The target was a virion structural protein, or possibly a single domain of one. Its binding site was a face of beta strands with two loops at one end.

Target sequence: MANTFKVVTKAGVTSADDIYTVAGSTTTVVLGVMVGNTTTGQITATVTLSSDTSNRAGANNEANQDVELVTNAPIPVGGTLELLSGNKVVMETTDVLKLTASGAADIALSIMEIT

Starting design, a helical minibinder of 92 residues: SPELERMQARVARLRRKYMRAHVRAAREVEKLFAGDEELGAELLEEFFDIERELQEQLVAAFGAGDLERVAAVSEEGIRRFQELEAKVARLN

A model of the two together, with the target as the first chain:
Amino acid sequence: MANTFKVVTKAGVTSADDIYTVAGSTTTVVLGVMVGNTTTGQITATVTLSSDTSNRAGANNEANQDVELVTNAPIPVGGTLELLSGNKVVMETTDVLKLTASGAADIALSIMEIT
Amino acid sequence: SPELERMQARVARLRRKYMRAHVRAAREVEKLFAGDEELGAELLEEFFDIERELQEQLVAAFGAGDLERVAAVSEEGIRRFQELEAKVARLN
């Protein structure tokens, strides 16, 4: 088992975009998500965790489904939306973290990949 | 007002620089972690301690609508992450 800390960035996101997709045979722990408003007006941001991992289903469980971690969160001028500070989100192979922003936004992910 | 617009523009520039400094420090830690996992983990903890402290102050400043405080905390953050970047780069 190997642990690798990585930073994933994308600049100027203005519509739905796949920011990070978990590679095969990999478990990813998302340690932080930062979305910065680079415009001169307020924007909104939606961060989506897209997952189809089915091995969580059981007697009292459902398989994974797509969820929005935040929906249309307002980010004022000069603001940054900061998620998961101190909290962790675990992603499995093929899971996708997505960003949709109403204006130009930069995003940075701090992740640990476990192979 | 022109004064408010100038302050908002200054804050926006500082926040972009802050995010850039944050990312650059994180990338140096990424390199260190790849070469020396134990030392990388130590510097990663320092990175997140800095981030947590600054985020606490920024949330308070934004909540109060205190743009001068947002700018000041952002300038402090830029300095701290640039210092960490330089420190980690010397270890790489």
């Amino acid at each position: 088992m190997a642990n690798t800390f990585k930073v994933v960035t994308k600049a100027g996101v203005t519509s739905a975009d796949d920011i990070y997709t978990v590679a095969g045979s990999t478990t990813t722990v998302v340690l932080g998500v930062m979305v910065g408003n680079t415009t001169t007006g307020q924007i909104t941001a939606t961060v989506t965790l897209s997952s189809d991992t089915s091995n969580r289903a059981g007697a009292n469980n459902e398989a994974n489904q797509d969820v929005e971690l935040v929906t249309n969160a307002p980010i004022p001028v000069g603001g940054t939306l900061e998620l998961l500070s101190g909290n962790k989100v675990v992603m499995e192979t093929t899971d996708v973290l997505k960003l949709t922003a109403s204006g130009a936004a930069d995003i940075a992910l701090s992740i640990m990949e476990i192979t | 007002s022109p004064e408010l617009e100038r302050m908002q523009a200054r804050v926006a520039r500082l926040r972009r620089k802050y995010m850039r400094a944050h990312v650059r420090a994180a990338r140096e830690v990424e390199k260190l972690f790849a070469g020396d996992e134990e030392l990388g983990a130590e510097l990663l903890e320092e990175f997140f301690d800095i981030e947590r402290e600054l985020q606490e102050q920024l949330v308070a400043a934004f909540g109060a609508g205190d743009l001068e405080r947002v700018a000041a905390v952002s300038e402090e953050g830029i300095r701290r992450f640039q210092e960490l970047e330089a420190k980690v780069a010397r270890l790489n």

The binder's first helix ran from target loops T38–T40 and P76–G79, across M34 and A108, to the strand bearing F5, V7 and T9. Its second helix met target F5, L31, E82 and G79. All structures and effects described here came from computational prediction, and none was confirmed by experiment. Each design was compared with the parent sequence, the best one up to that point.

## Design 1: E30Q

The replacement E30Q came out behind the starting sequence in the prediction. In the binder's first helix, E30 had rested against target F5 and K6 and hydrogen-bonded to the backbone of V7. Glutamine keeps the shape while removing the charge, but the complex could not be modelled with confidence, which left the cause open.

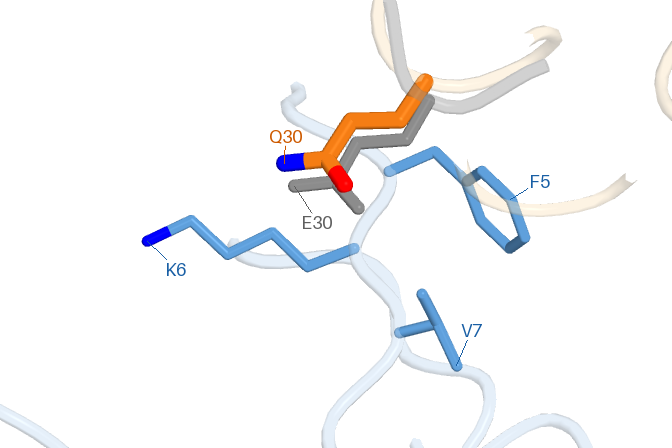
Binder replacement E30Q beside target F5, K6 and V7, with the old side chain in gray, the new one in orange and target residues in blue. Only one of the repeated predictions is pictured each time, with dashes for its possible hydrogen bonds; the discussion ignores those that don't recur across predictions.

## Design 2: V23I and E30F

Together, V23I and E30F scored below the parent sequence. Binder V23 had lain against target T9, and isoleucine added bulk there, while phenylalanine could not reproduce the hydrogen bond from E30 to the target backbone. No reliable binding arrangement emerged, and neither replacement could be singled out.

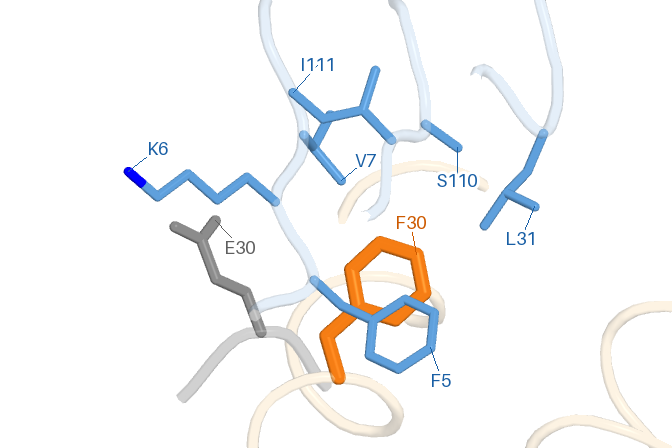
Binder replacement E30F with target F5, K6, V7, L31, S110 and I111.

## Design 3: L44E

L44E was expected to reduce affinity. From the binder's second helix, L44 had made a nonpolar contact with the ring of target F5. The glutamate variant had no dependable pose, but burying a charge against an aromatic face is usually costly and may account for the result.

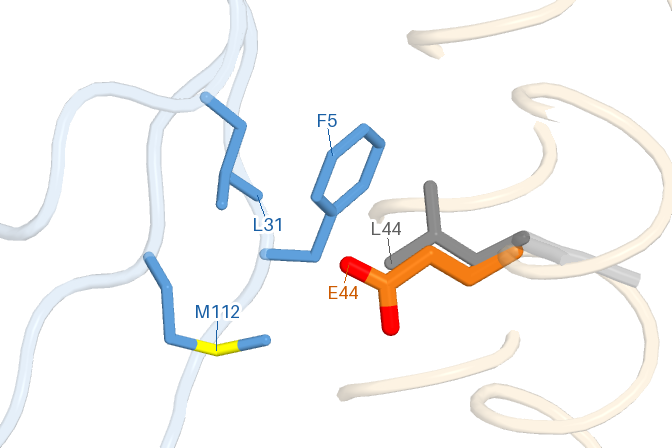
Binder replacement L44E near target F5, L31 and M112.

## Design 4: Y18G

With Y18G, the design fell behind in the prediction and its placement was uncertain. Binder Y18 had only grazed target M34, so little direct contact was at stake. Glycine favors helices poorly, and it may have loosened the first helix.

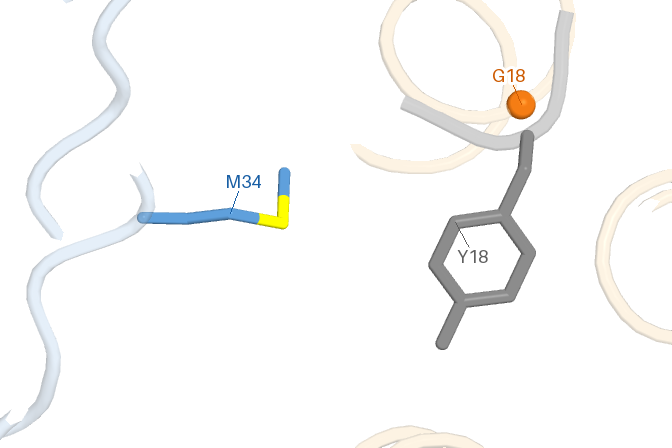
Binder replacement Y18G next to target M34.

## Design 5: Q8V and F33Q

The pair Q8V and F33Q scored below the parent sequence. Binder Q8 had been at the fringe, brushing target V77, whereas F33 had covered target N3, T4, F5 and M112. Losing that aromatic cover was a plausible cause, though the paired replacements and the lack of a trustworthy pose prevented a firm assignment.

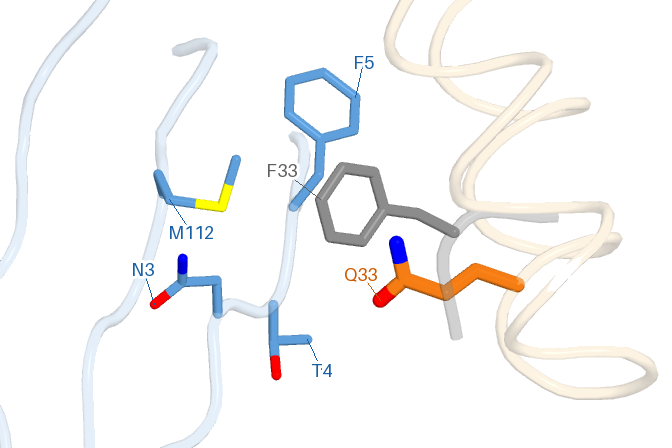
Binder replacement F33Q with target N3, T4, F5 and M112.

## Design 6: R27H

R27H lowered the expected affinity. Binder R27 had reached from the first helix to form a hydrogen bond with target T9. Histidine is shorter and less flexible, but the prediction gave no convincing complex, so the loss could not be traced to that bond.

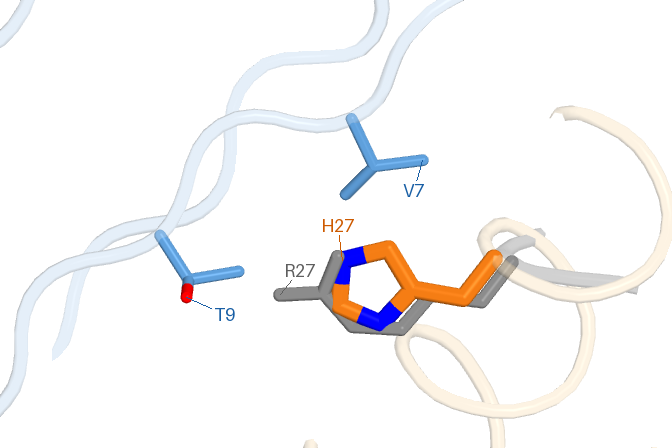
Binder replacement R27H beside target V7 and T9.

## Design 7: Q8M and E30G

Combining Q8M with E30G put the design behind in the prediction. Methionine took a binder position that had scarcely reached target V77. Glycine removed the side chain that had met target F5, K6 and V7, and may also have weakened the helix. The binder's position was left unresolved, as was the share of each replacement.

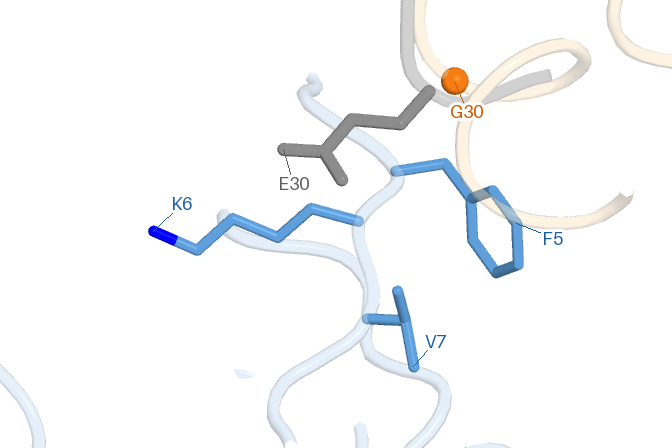
Binder replacement E30G with target F5, K6 and V7.

## Design 8: R16K and F62L

The design carrying R16K and F62L came out far ahead in the prediction. Binder K16 lay against target T38, as arginine had. In the second helix, L62 kept the contacts of phenylalanine with target G78 and G79 and added P76, suggesting that a smaller aliphatic group fitted this loop well.

Elsewhere, binder V11, A12 and R27 gained contact with target V77, T39 and V7, respectively. Binder R15 lost its hydrogen bond to the target G78 backbone, and M19 lost touch with target I107. The benefit could not be divided between the replacements, and both entered the parent sequence.

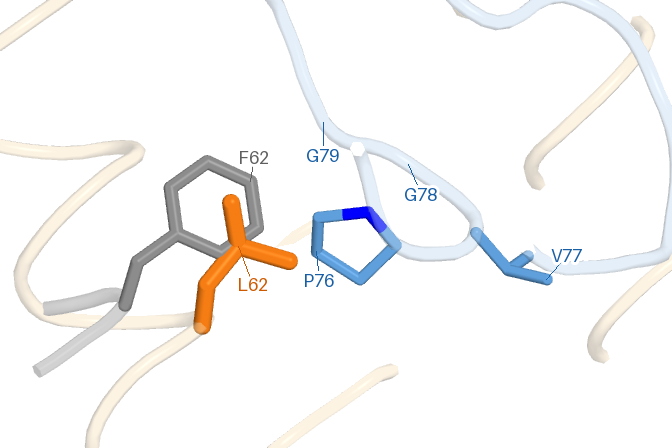
Binder replacement F62L at the target loop of P76, V77, G78 and G79.

## Design 9: I50L

I50L scored above the new parent sequence and was carried forward. Neither residue at this position in the binder's second helix touched the target steadily, so contacts did not explain the gain. Leucine generally suits a helix better than beta-branched isoleucine and may have steadied the binder itself.

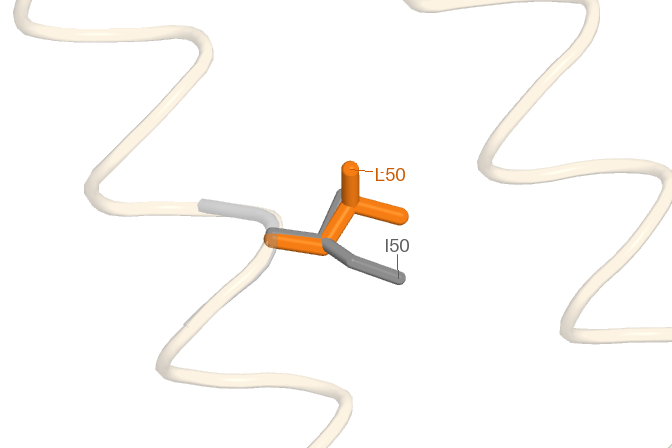
Binder replacement I50L, with no target residue close enough to be drawn.

## Design 10: E30Q

On this parent sequence, E30Q came out about level in the prediction and was not kept. Like glutamate, binder Q30 lay against target F5 and K6 and hydrogen-bonded to the V7 backbone. The charge therefore seemed dispensable here. Since the same replacement had fallen behind in design 1, its effect apparently depended on the rest of the binder.

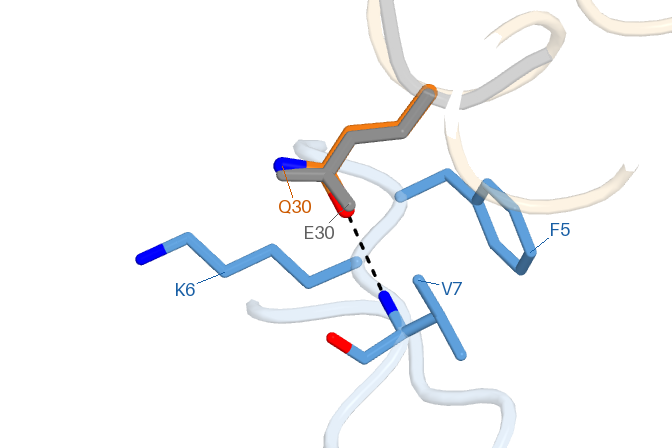
Binder replacement E30Q alongside target F5, K6 and V7.

## Design 11: A9L

A9L left the expected affinity essentially unchanged, and the parent sequence stood. Early in the binder's first helix, alanine had just reached target T40, and leucine made fuller contact with it. Extra nonpolar surface against this polar loop residue seemed to offer little.

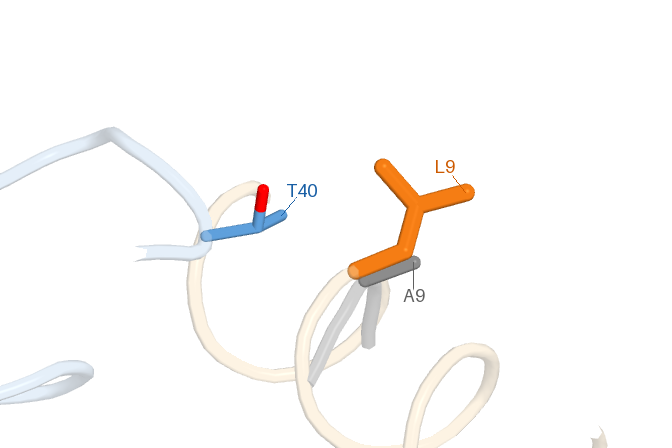
Binder replacement A9L next to target T40.

## Design 12: V11I and R27A

V11I with R27A scored far below the parent sequence. Binder I11 met target V77 just as valine had. Alanine at position 27 lost the hydrogen bond to target T9 and kept only a glancing contact with V7, while binder M19 gained contact with target D106. Truncating R27 was the more visible change, but crowding by isoleucine could not be excluded.

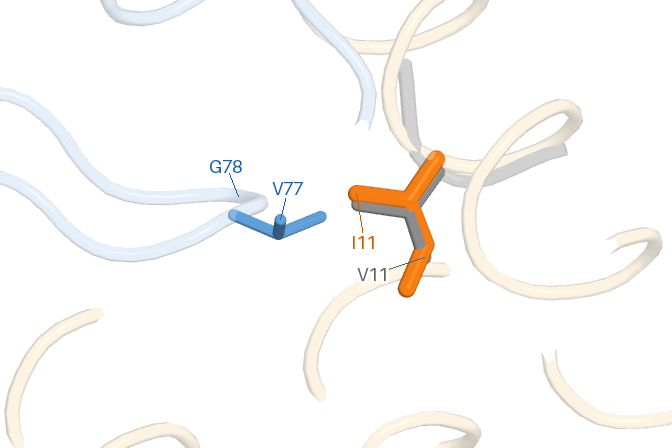
Binder replacement V11I beside target V77 and G78.

## Design 13: L44V and E51D

L44V and E51D, both in the binder's second helix, were together expected to reduce affinity sharply. V44 still touched target F5. E51 had lain against target M34, close to the like charge of target E82; the shorter aspartate gave up the contact but kept the unfavorable neighbor.

Binder M19 and H22 gained contact with target M34, M19 also met target D106, and binder L58 lost target G79. Shortening both side chains may have loosened the fit of the second helix, though neither replacement was tested alone.

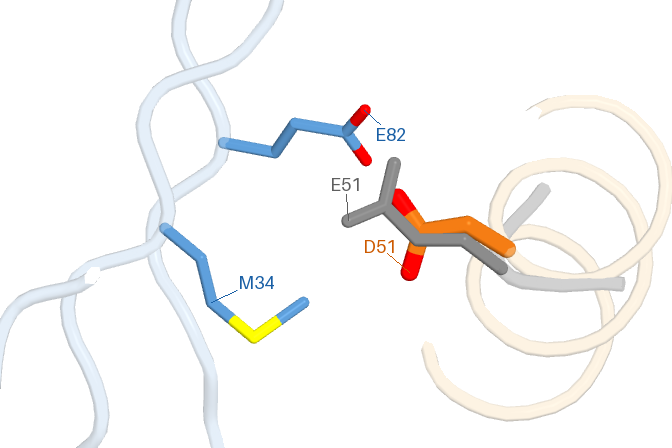
Binder replacement E51D near target M34 and E82.

## Design 14: A26I

The prediction placed A26I far behind the parent sequence. Binder A26 had sat against target V7, and isoleucine reached F5 as well, while binder V29 lost its own contact with that ring. Farther along the helix, binder A12, R15 and M19 gained contacts with target T40, the G78 backbone and D106, respectively. The branched side chain probably needed more room than was available and shifted the helix.

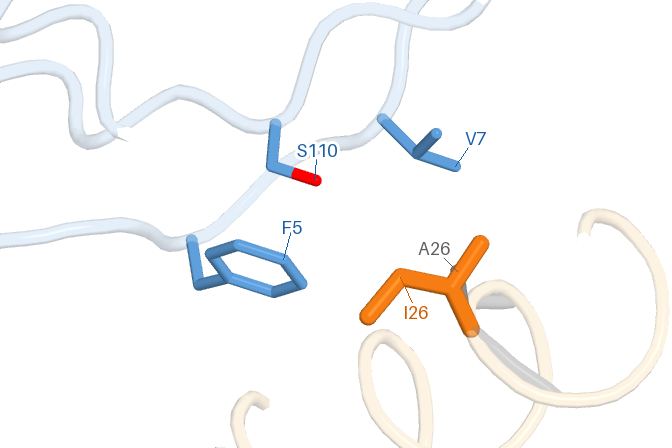
Binder replacement A26I with target F5, V7 and S110.

## Design 15: H22W and F33Y

H22W combined with F33Y brought a large fall in expected affinity. Binder H22 had only skimmed target M34 and A108, whereas tryptophan pressed against both and against V7. Y33 kept target F5 and M112 and added T4, and binder M19 gained target M34 and D106.

However, the hydrogen bonds from binder R27 to target T9 and from E30 to the target V7 backbone both disappeared. The added bulk may have pushed the helix off its seat on this strand, although neither replacement could be blamed individually.

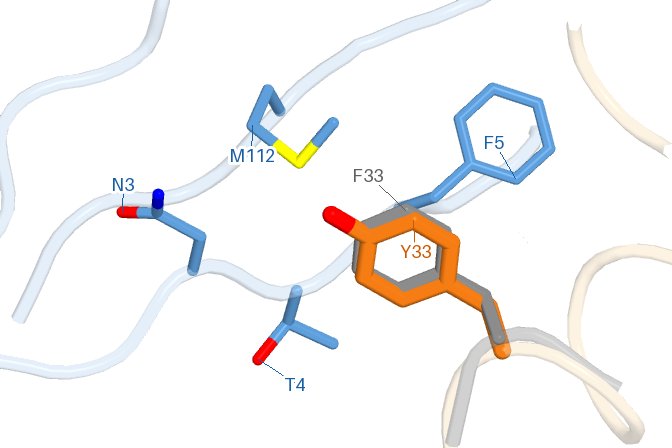
Binder replacement F33Y with target N3, T4, F5 and M112.

## Design 16: R15V

R15V was expected to enhance affinity and became part of the parent sequence. Binder R15 had touched target G78 and hydrogen-bonded to T80. Valine gave up that bond, kept G78 and settled against target G36 and N37. Binder V11, Y18 and M19 gained contact with target G78, T80 and M34, respectively, while L58 lost target G79. Because glycines leave the backbone exposed, a compact nonpolar side chain probably let the helix sit more snugly here.

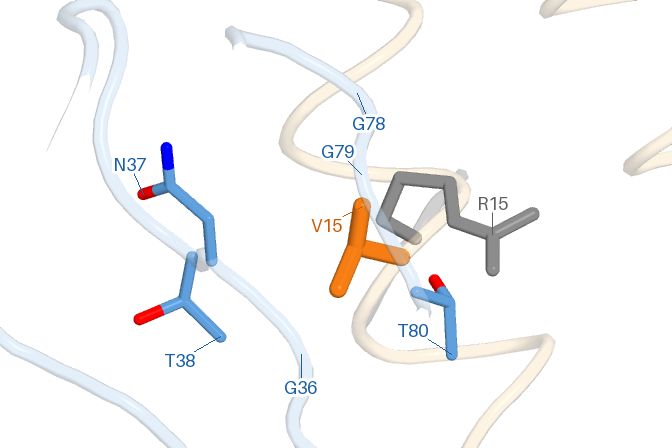
Binder replacement R15V among target G36, N37, T38, G78, G79 and T80.

## Design 17: Y18F

Y18F scored about the same as the parent sequence and was not adopted. Either ring lay against target T80, suggesting that the tyrosine hydroxyl contributed little. Contacts from binder M19 to target A108 and from binder Q55 to target M34 lapsed without evident cost.

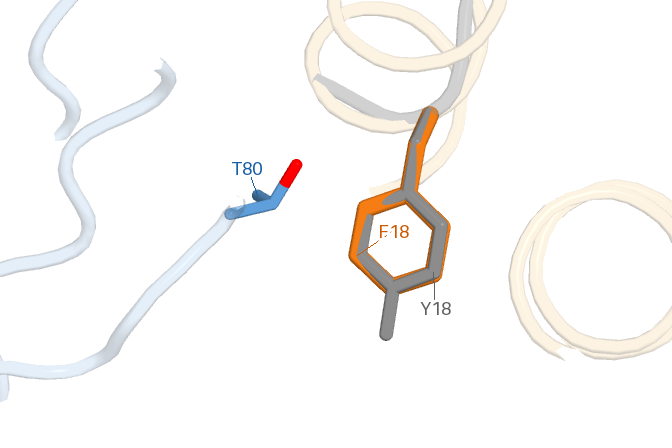
Binder replacement Y18F beside target T80.

## Design 18: F33W

With F33W, the design came out roughly even in the prediction, so phenylalanine stayed. Binder W33 retained target N3, F5 and M112, added T4 and hydrogen-bonded to the N3 backbone. Meanwhile, binder E37 lost its hydrogen bond to target N3, and M19 lost target A108. The gains and losses may have cancelled.

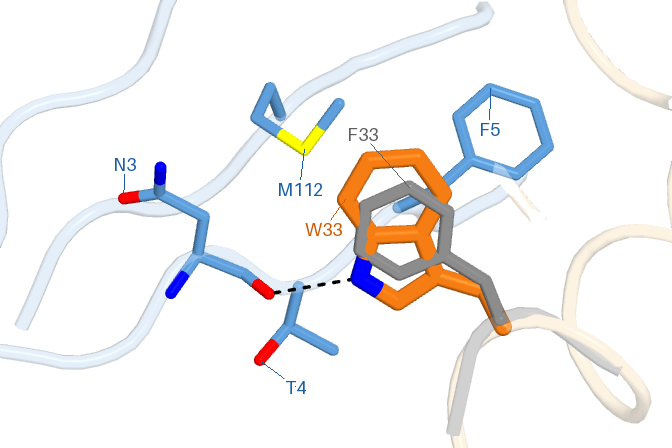
Binder replacement F33W with target N3, T4, F5 and M112.

## Design 19: R27F

R27F made no appreciable difference to the expected affinity and was not retained. Binder R27 had lain against target V7 and hydrogen-bonded to T9, while phenylalanine merely brushed V7. The bond was thus apparently not essential in this parent sequence, and its loss alone was an inadequate explanation for the earlier histidine and alanine results.

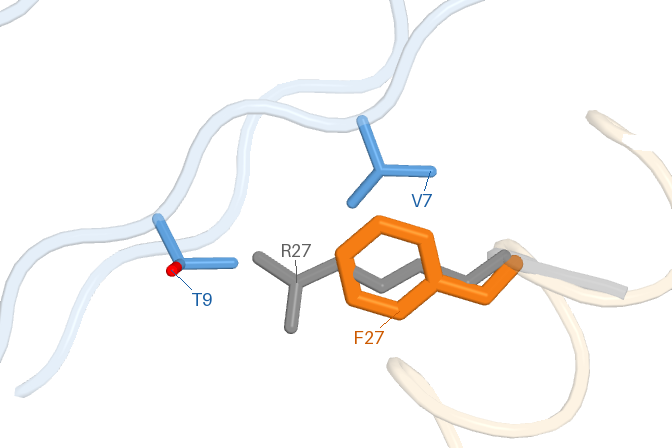
Binder replacement R27F near target V7 and T9.

## The final design and the target's preferences

The best sequence was design 16, which carried R15V, R16K, I50L and F62L. It scored far above the starting design, and its interface was predicted with confidence.

Final sequence: SPELERMQARVARLVKKYMRAHVRAAREVEKLFAGDEELGAELLEEFFDLERELQEQLVAALGAGDLERVAAVSEEGIRRFQELEAKVARLN

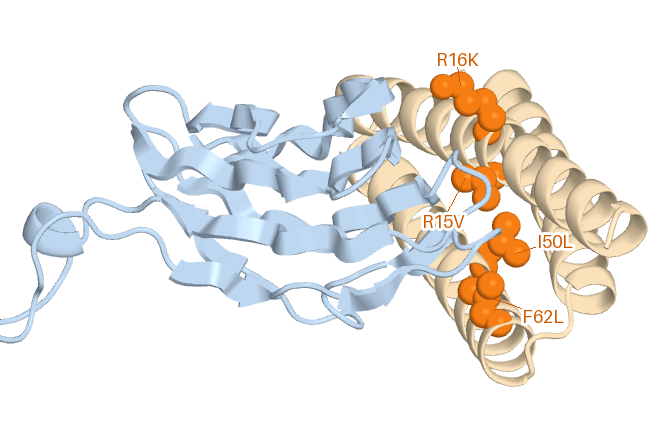
The whole final complex, with the target in pale blue, the binder in pale orange and side chains that differ from the start as orange spheres.

At the target's loops, the predictions favored compact nonpolar side chains: binder V15 against target G36, N37 and G78, and L62 against P76, G79 and L81. L62 was tested only together with K16, which formed a salt bridge with target D106 in the final model. Away from the interface, leucine was preferred to isoleucine at binder position 50.

In the middle of the site, binder M19 spread across target M34, G36, T80 and D106–A108, and Q55 hydrogen-bonded to the backbone of target T80 and E82, though neither was varied. Tyrosine or phenylalanine served at binder position 18. Around target F5, the predictions favored a small residue at binder position 26, phenylalanine or tryptophan at 33 and leucine at 44. Position 30 accepted a backbone-bonding glutamate or, in an improved parent sequence, glutamine. Position 27 accepted arginine or phenylalanine late in the series, although histidine had fallen behind at the start.

The predictions argued against glycine in the first helix, a charge at binder position 44 and branched bulk at 26. They also disfavored shortening positions 44 and 51 together, enlarging 22 and 33 together, and pairing V11I with R27A. Overall, they favored a close fit to the target's strands and glycine-rich surface over simply adding larger side chains.